# Nanobody substitutions against PTS lactose/cellobiose transporter subunit IIA

The target was PTS lactose/cellobiose transporter subunit IIA from Bacillota.

Target sequence: MNNLELSSFKIISSVGMAKSSYIEAMNAAEKGNFDLADEKIKEGEKFFSEGHEAHSGLIQQESSGDDIKLSLLLMHAEDQLMSAETIKIMAKEVIKLNNRIQNL

Starting nanobody, numbered sequentially along the chain: ELQLVESGGGLVQAGGSLTVSCAASGFTFGNTMIHWSRQAPGKERELVATIMPGYPPQYADTVKGRFTISRDNAKNTLYLQMNSLKPEDTAMYYCARHDFAVLGLLYWGQGTQVTVSG

Predicted complex (target, then binder):
Amino acid sequence: MNNLELSSFKIISSVGMAKSSYIEAMNAAEKGNFDLADEKIKEGEKFFSEGHEAHSGLIQQESSGDDIKLSLLLMHAEDQLMSAETIKIMAKEVIKLNNRIQNL
Amino acid sequence: ELQLVESGGGLVQAGGSLTVSCAASGFTFGNTMIHWSRQAPGKERELVATIMPGYPPQYADTVKGRFTISRDNAKNTLYLQMNSLKPEDTAMYYCARHDFAVLGLLYWGQGTQVTVSG
Repeated sequence: MNNLELSSFKIISSVGMAKSSYIEAMNAAEKGNFDLADEKIKEGEKFFSEGHEAHSGLIQQESSGDDIKLSLLLMHAEDQLMSAETIKIMAKEVIKLNNRIQNL
Repeated sequence: ELQLVESGGGLVQAGGSLTVSCAASGFTFGNTMIHWSRQAPGKERELVATIMPGYPPQYADTVKGRFTISRDNAKNTLYLQMNSLKPEDTAMYYCARHDFAVLGLLYWGQGTQVTVSG
């Protein structure tokens, strides 16, 4: 198994876990459980960091002049990184809104 | 409707073996990435083992050599064979599916409890 496939798997898997955690954070906030919501944001950030570490390794490889073969698997991994950051931003806003609603 | 249902959990002695299953409906396994993850009370969720079509399985270092992930596409069922079980393997075990759509969301089962005593 080549390093590119392994890195793509690690990105997709870790980022998928991160996105699940961010969605769970929003669900917790909807139910008024803001301690759990914060816990889930931190959990998501940890999984995201694992995927981002694998991605940073690929960037360093390309910067060293090694070619990286493009594939649909790698492109999916890249788009999932951006998707997870977008979901995190939205999850934090949903938590803020639910907190304000509970204090009305 | 997409469903994932885990089963086969239970109480087992340290050093023993157990197989948990994940039955899927509403999609076919042959086109998806599916994994097992676990979480014990007070612990962080851990990705345990992953399988997808055409690629070798991947395992967490904590279970490598002891656990084997497999699937039966005819039965639409994912398996996790757990050998040489340790008390630290005690957790709720979940299967999850990655849909490879643009959003790439995971679909989760409800989990099956594995308890390793002694």

Every structure and outcome here reflects how a prediction model saw the interface, and none was measured in a lab.

## Gly104Ser + Leu105Val

The Gly104Ser + Leu105Val mutant was predicted to associate with the target less readily than the starting design, which remained the incumbent. In the binder's CDR3, position 104 only grazed target Lys19 and Gln80 as either glycine or serine, while the shorter Val105 gave up leucine's light contact with target Lys19 and Ile23.

Some packing appeared elsewhere, but binder Arg45 lost its salt bridge to target Glu43, and binder Val102 its backbone hydrogen bond to target Gln80. Either substitution could have shifted the loop.

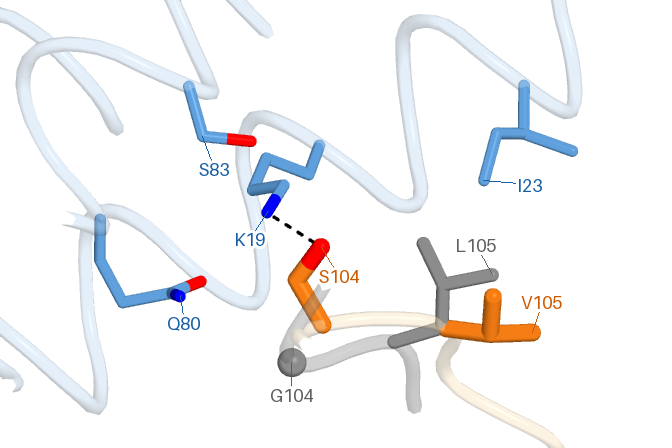
Gly104Ser + Leu105Val, with old side chains in gray, new ones in orange, and target Lys19, Ile23, Gln80 and Ser83 in blue. These views use one predicted model apiece and draw its polar contacts as dashes; a bond that most other predictions lack is treated as absent in the text.

## Met52Val + Leu103Gly

What Met52Val + Leu103Gly produced was weaker predicted binding. In CDR2, valine still lay against target Phe9, as methionine had. In CDR3, the backbone hydrogen bond from position 103 to target Lys19 disappeared, along with the one from binder Val102 to target Gln80. Glycine can make the same backbone bonds as leucine, so its extra flexibility may have loosened the loop, though Met52Val could also have contributed.

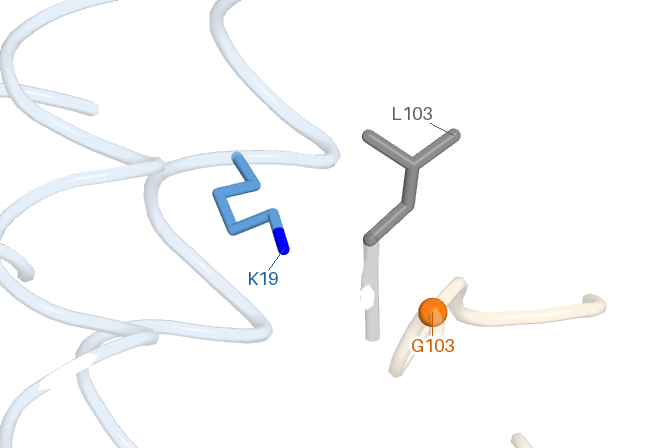
Leu103Gly beside target Lys19.

## Thr50Ser + Val102Gly

Thr50Ser + Val102Gly was evaluated for its effect on binding, and the computed call was favorable. Thr50 in CDR2 had only brushed target Ser13, whereas the smaller serine settled against target Phe9. Gly102 in CDR3 gave up the backbone hydrogen bond to target Gln80, so that bond was apparently dispensable.

Binder Leu47, Tyr55 and Gln58 picked up target Ser13, Met1 and Phe9, respectively, although Tyr55 left Phe9. Removing one or both beta-branched side chains may have let the binder seat more comfortably. Both substitutions were carried forward.

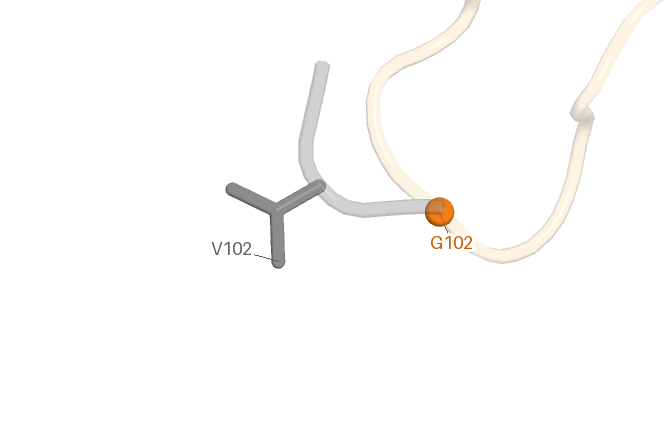
Val102Gly, with the old binder laid onto the new pose and no target residue close enough to draw.

## Gly104Arg + Leu106Tyr

The predicted outcome for Gly104Arg + Leu106Tyr, relative to the incumbent, was a large loss. In CDR3, Gly104 had skimmed target Gly16, Lys19 and Gln80, while Leu106 covered target Gly16, Met17 and Ser20. The mutant could not be placed reliably, leaving no new contacts to interpret. Both substitutions added bulk beside a target helix, so crowding was a plausible cause.

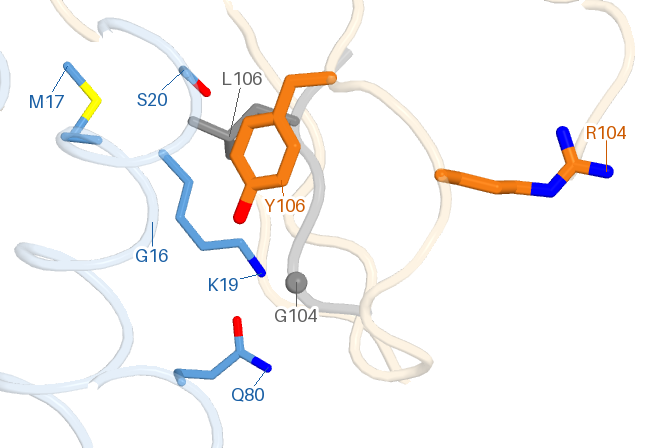
Gly104Arg + Leu106Tyr with target Gly16, Met17, Lys19, Ser20 and Gln80.

## Gln58Ile + Leu106Phe

Here was the deal with Gln58Ile + Leu106Phe: it was predicted to bind worse. Ile58 in CDR2 extended glutamine's contact with target Phe9 to Leu6 and Lys10. Binder Phe106 kept target Gly16 and Met17, reached Ser13, and met Ser20 through a backbone hydrogen bond instead of packing.

Meanwhile, binder Glu44 lost its salt bridge to target Lys46, and binder Leu47 and Phe100 came off target Met17 and Ile12, respectively. The local gains may have come at the expense of the overall fit.

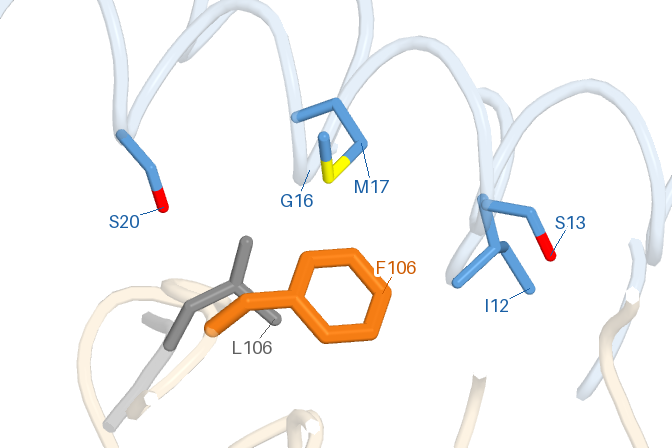
Leu106Phe with target Ile12, Ser13, Gly16, Met17 and Ser20.

## Ser50Val + Leu106Trp

The Ser50Val + Leu106Trp mutant was expected to associate far less readily than the incumbent. Binder Ser50 had rested on target Phe9, and binder Leu106 on target Gly16, Met17 and Ser20, but no trustworthy arrangement emerged for their replacements. Valine restored a beta branch at 50, and tryptophan put a broad ring where leucine had fitted. Either might have held the surfaces apart.

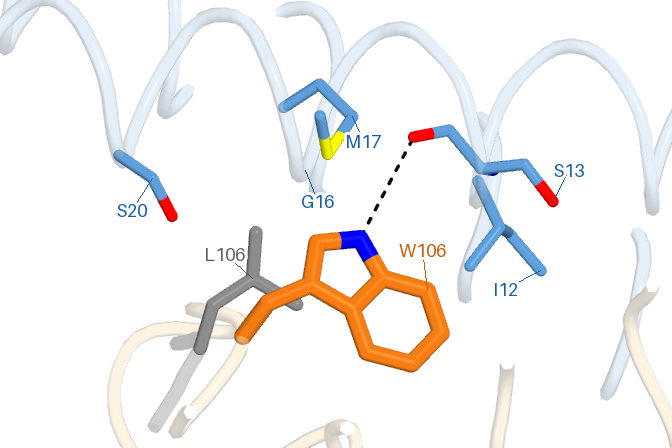
Leu106Trp with target Ile12, Ser13, Gly16, Met17 and Ser20.

## Phe100Asn + Leu103Glu

Phe100Asn + Leu103Glu produced weaker modelled binding. In CDR3, Phe100 had leaned on target Ile12 and Leu73 and made a backbone hydrogen bond to target His76, whereas asparagine held no consistent contact. Binder Glu103 preserved leucine's backbone bond to target Lys19.

Farther away, binder Arg45 lost its hydrogen bond to target Ser21 and its packing against target Glu43. The contacts pointed toward position 100, although the pair did not isolate it.

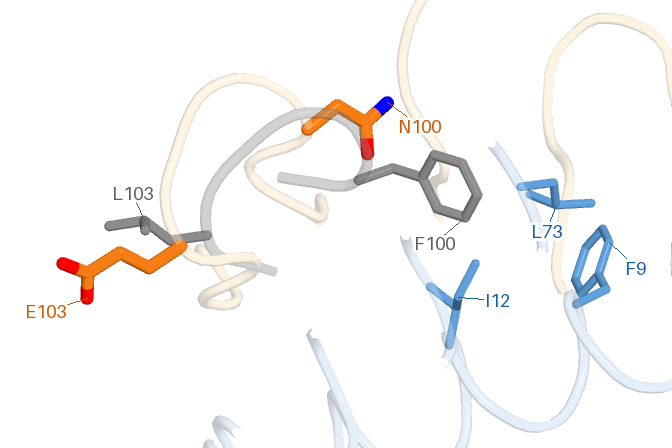
Phe100Asn + Leu103Glu with target Phe9, Ile12 and Leu73.

## Ile34Met

When Ile34Met was evaluated, the predicted effect on binding was favorable. Neither side chain at this CDR1 position engaged the target steadily, so direct contact did not explain the result. Neighboring binder His35 gained packing against target Ser13, and binder Tyr55 returned to target Phe9. This position usually faces the nanobody core, where flexible methionine may have adjusted the support beneath the binding surface. The mutant became the incumbent.

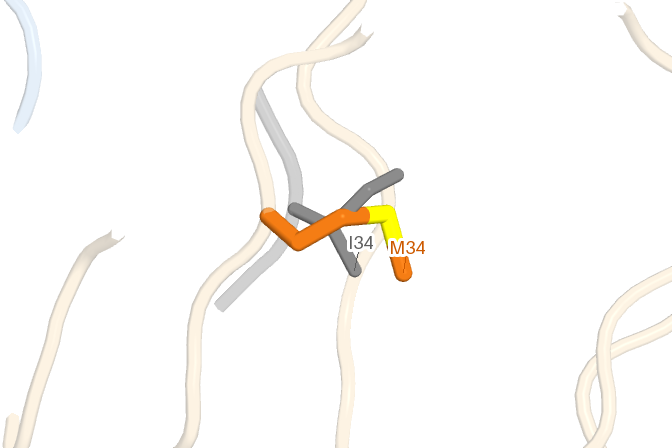
Ile34Met, with no target residue near enough to be shown.

## Gly104Glu

Against the new incumbent, the computed binding outcome for Gly104Glu was a large loss. Glycine's light contacts with target Gly16, Lys19 and Gln80 vanished, and binder Phe100 came off target Ile12. Glutamate formed no salt bridge with target Lys19 despite their opposite charges. The loop probably needed either glycine's small size or its unusual backbone freedom.

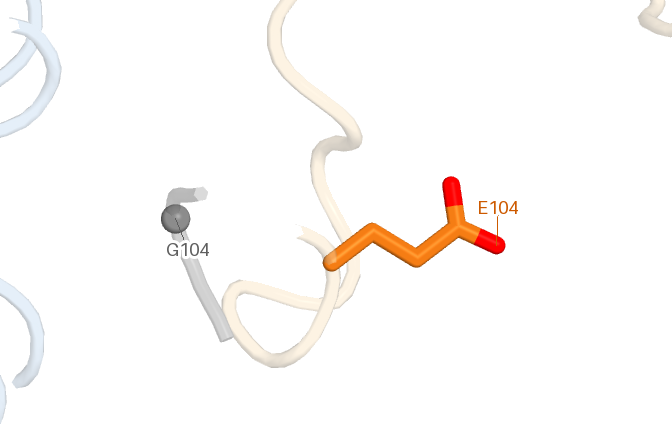
Gly104Glu, with the old binder overlaid on the new pose and no target residue within drawing range.

## Gly104Asn

The story with Gly104Asn was that it bound far worse in the prediction. Unlike glycine, asparagine hydrogen bonded to the backbone of target Ile12, and it both bonded to and pressed against target Gln80. However, binder His98 lost target Ile12, and binder His35 moved from target Ser13 to Met17.

New hydrogen bonds apparently could not repay the cost of accommodating a side chain here. That reading also fitted glutamate and the paired serine and arginine mutants.

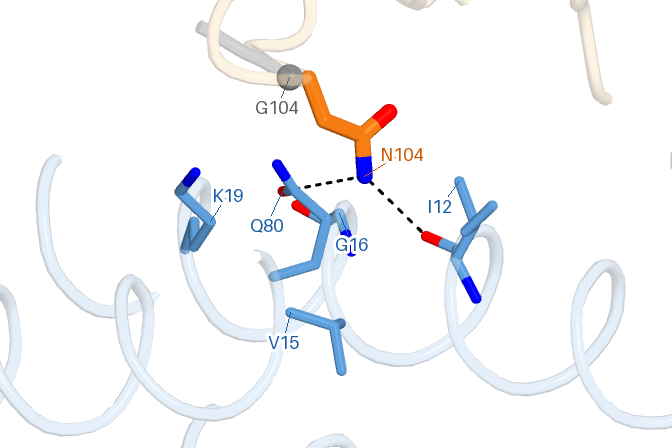
Gly104Asn among target Ile12, Val15, Gly16, Lys19 and Gln80.

## Gln58Ile + Phe100His

The Gln58Ile + Phe100His mutant was predicted to associate more readily than the incumbent. Binder Ile58 kept target Phe9 and added Lys10, whose long aliphatic stem can suit a hydrophobic neighbor. Binder His100 retained the backbone hydrogen bond to target His76 but shed phenylalanine's packing against target Ile12, Leu73 and His76. Binder Met33 also left target Ser13.

Both substitutions were kept, with neither earning sole credit. Since Gln58Ile had earlier lost alongside Leu106Phe, suspicion for that loss shifted toward Phe106, although the backgrounds differed.

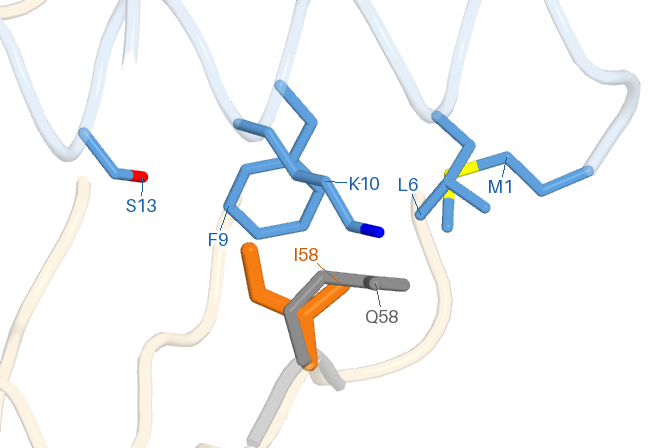
Gln58Ile with target Met1, Leu6, Phe9, Lys10 and Ser13.

## Ile51Leu + Ile58Leu

What Ile51Leu + Ile58Leu produced was essentially unaltered predicted binding, so the incumbent stayed. In CDR2, position 51 only grazed target Phe9 with either isomer. Binder Leu58 maintained contact with target Phe9 and Lys10 and added Leu6. This patch seemed to accept either branching pattern in a medium-sized aliphatic side chain.

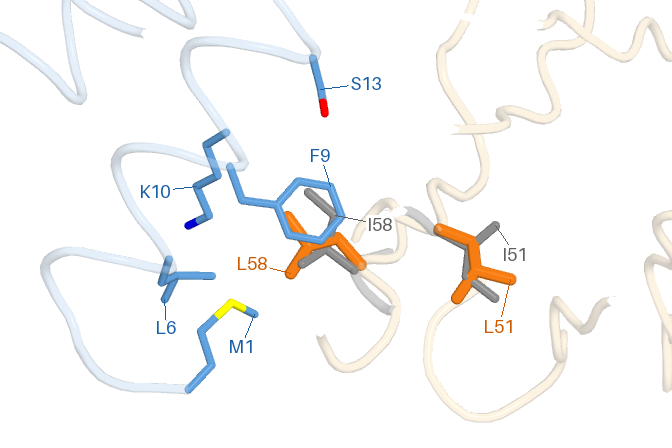
Ile51Leu + Ile58Leu with target Met1, Leu6, Phe9, Lys10 and Ser13.

## Tyr55Asn

The computed call on Tyr55Asn was unfavorable for binding. The CDR2 tyrosine had spanned target Met1, Glu5, Phe9 and Leu73, while asparagine reached only Glu5 and Phe9. A new backbone hydrogen bond from binder Gly102 to target His76 did not make up the difference. A small polar amide was probably a poor replacement for a ring covering this largely hydrophobic patch.

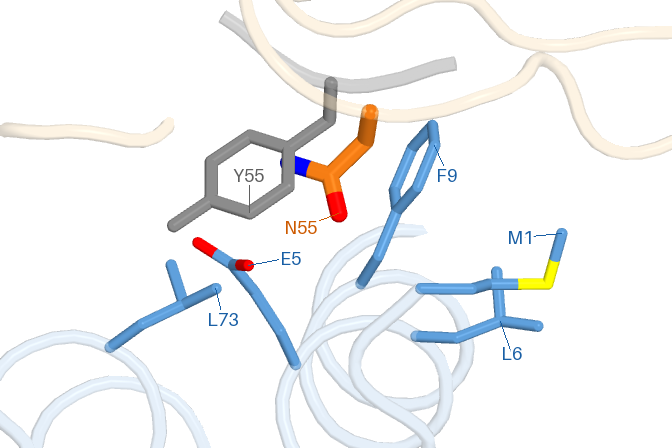
Tyr55Asn with target Met1, Glu5, Leu6, Phe9 and Leu73.

## Ile58Tyr + Ala101Arg

For Ile58Tyr + Ala101Arg, the modelled binding outcome was a loss. Binder Tyr58 added target Leu6 to isoleucine's Phe9 and Lys10 contacts, while Arg101 in CDR3 merely brushed target His76, like alanine before it. Binder Met33 regained target Ser13, but binder Tyr55 lost target Met1. The larger ring may have disturbed CDR2, or arginine may have added charge with no partner to use it.

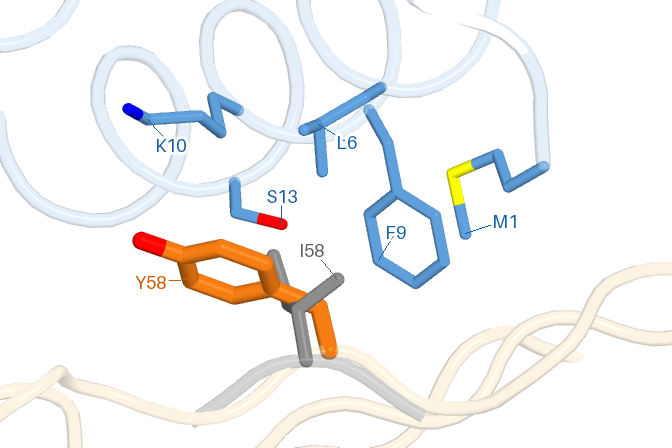
Ile58Tyr with target Met1, Leu6, Phe9, Lys10 and Ser13.

## Tyr55Phe + Leu105His

The short version for Tyr55Phe + Leu105His: it was predicted to bind worse. Binder Phe55 covered target Met1, Glu5, Phe9 and Leu73 just as tyrosine had, and binder His105 sat more firmly against target Lys19 and Ile23 than leucine. The contacts did not explain the loss. The missing hydroxyl and the greater polarity at 105 both remained candidates.

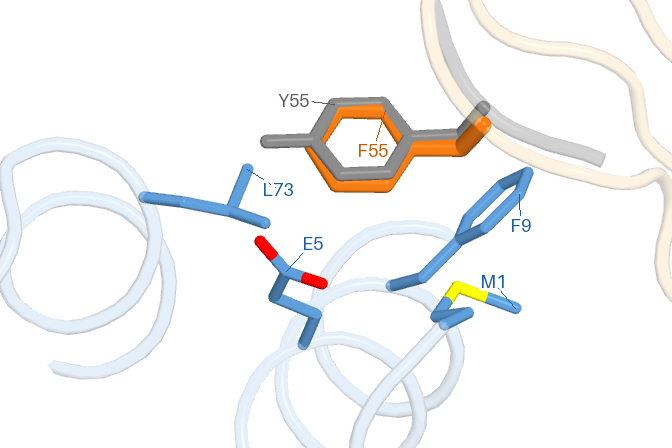
Tyr55Phe with target Met1, Glu5, Phe9 and Leu73.

## Leu103Asp

The Leu103Asp mutant was expected to associate about as readily as the incumbent and was not carried forward. Aspartate preserved the backbone hydrogen bond to target Lys19 without adding a salt bridge, and binder Leu105 moved against that lysine. Position 103 appeared to work mainly through its backbone: leucine, glutamate and aspartate all held the bond, and only the glycine mutant lost it.

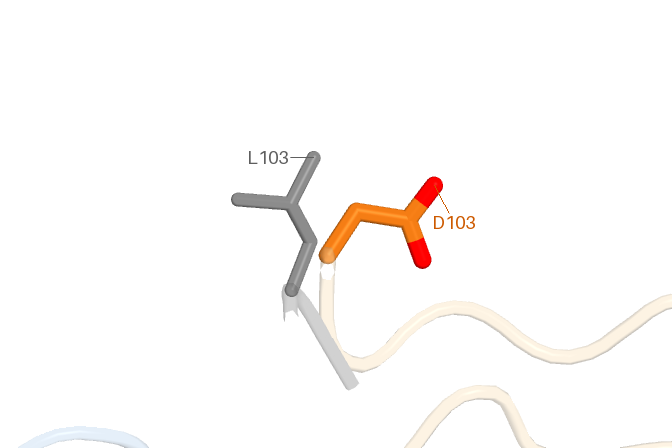
Leu103Asp, with no target residue close enough to appear.

## His98Asp + Leu106His

His98Asp + Leu106His was evaluated for binding, and the prediction was strongly unfavorable. In CDR3, His98 had rested against target Ile12, which aspartate scarcely reached. Binder His106 kept target Gly16 and Met17 but traded packing against Ser20 for a backbone hydrogen bond.

Binder Trp108 lost its own hydrogen bond to target Ser20, and binder His100 touched target His76 without its former backbone bond. A charge near hydrophobic target Ile12, a polar ring in leucine's place, or both may have unsettled the loop.

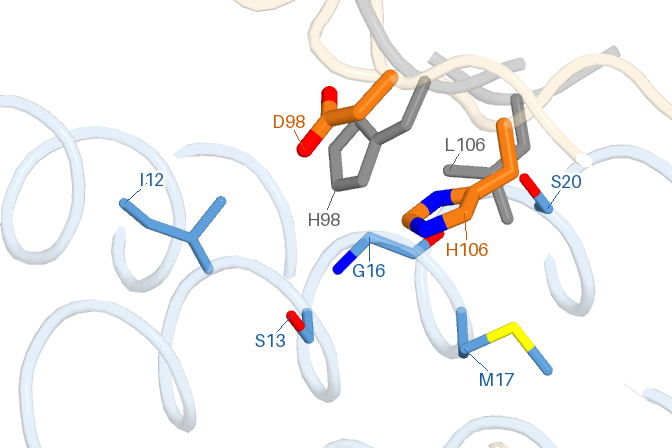
His98Asp + Leu106His with target Ile12, Ser13, Gly16, Met17 and Ser20.

## Ile34Met + Thr50Ser + Gln58Ile + Phe100His + Val102Gly

The best design overall combined Ile34Met + Thr50Ser + Gln58Ile + Phe100His + Val102Gly. It was predicted to bind far better than the start, with a confidently modelled interface.

Final sequence: ELQLVESGGGLVQAGGSLTVSCAASGFTFGNTMMHWSRQAPGKERELVASIMPGYPPIYADTVKGRFTISRDNAKNTLYLQMNSLKPEDTAMYYCARHDHAGLGLLYWGQGTQVTVSG

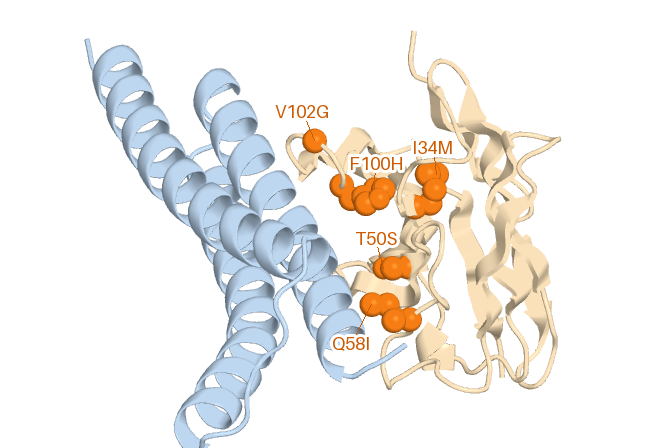
The whole final complex, with the target in pale blue, the binder in pale orange, and side chains that differ from the start as orange spheres.

## What the predictions favored for this target

Around target Phe9, the predictions favored a mostly hydrophobic cluster on the binder: Met33, Met52, a broad tyrosine at 55 and an aliphatic isoleucine or leucine at 58, with a small serine at 50. Methionine at binder position 34 helped without steady target contact. Binder Ser50 with Gly102, and Ile58 with His100, were supported only as pairs.

In CDR3, the favored arrangement put His98 against target Ile12 and Leu106 over target Gly16, Met17 and Ser20, with glycine at 104. Backbone hydrogen bonds ran from binder positions 100 and 103 to target His76 and Lys19.

The framework also carried part of the interface, although it was never varied. Binder Glu44 paired with target Lys46, and binder Arg45 with target Glu24 and Glu43. Binder Leu47 and Trp108 lay against target Met17, with the tryptophan also hydrogen bonding to target Ser20.

The predictions argued most clearly against replacing binder Gly104 or shrinking Tyr55 to asparagine. Rings at binder position 106 and replacements for Leu105 also lost every time, though always alongside another substitution. Extra local contacts were a poor guide, as several mutants gained them and still had weaker predicted binding.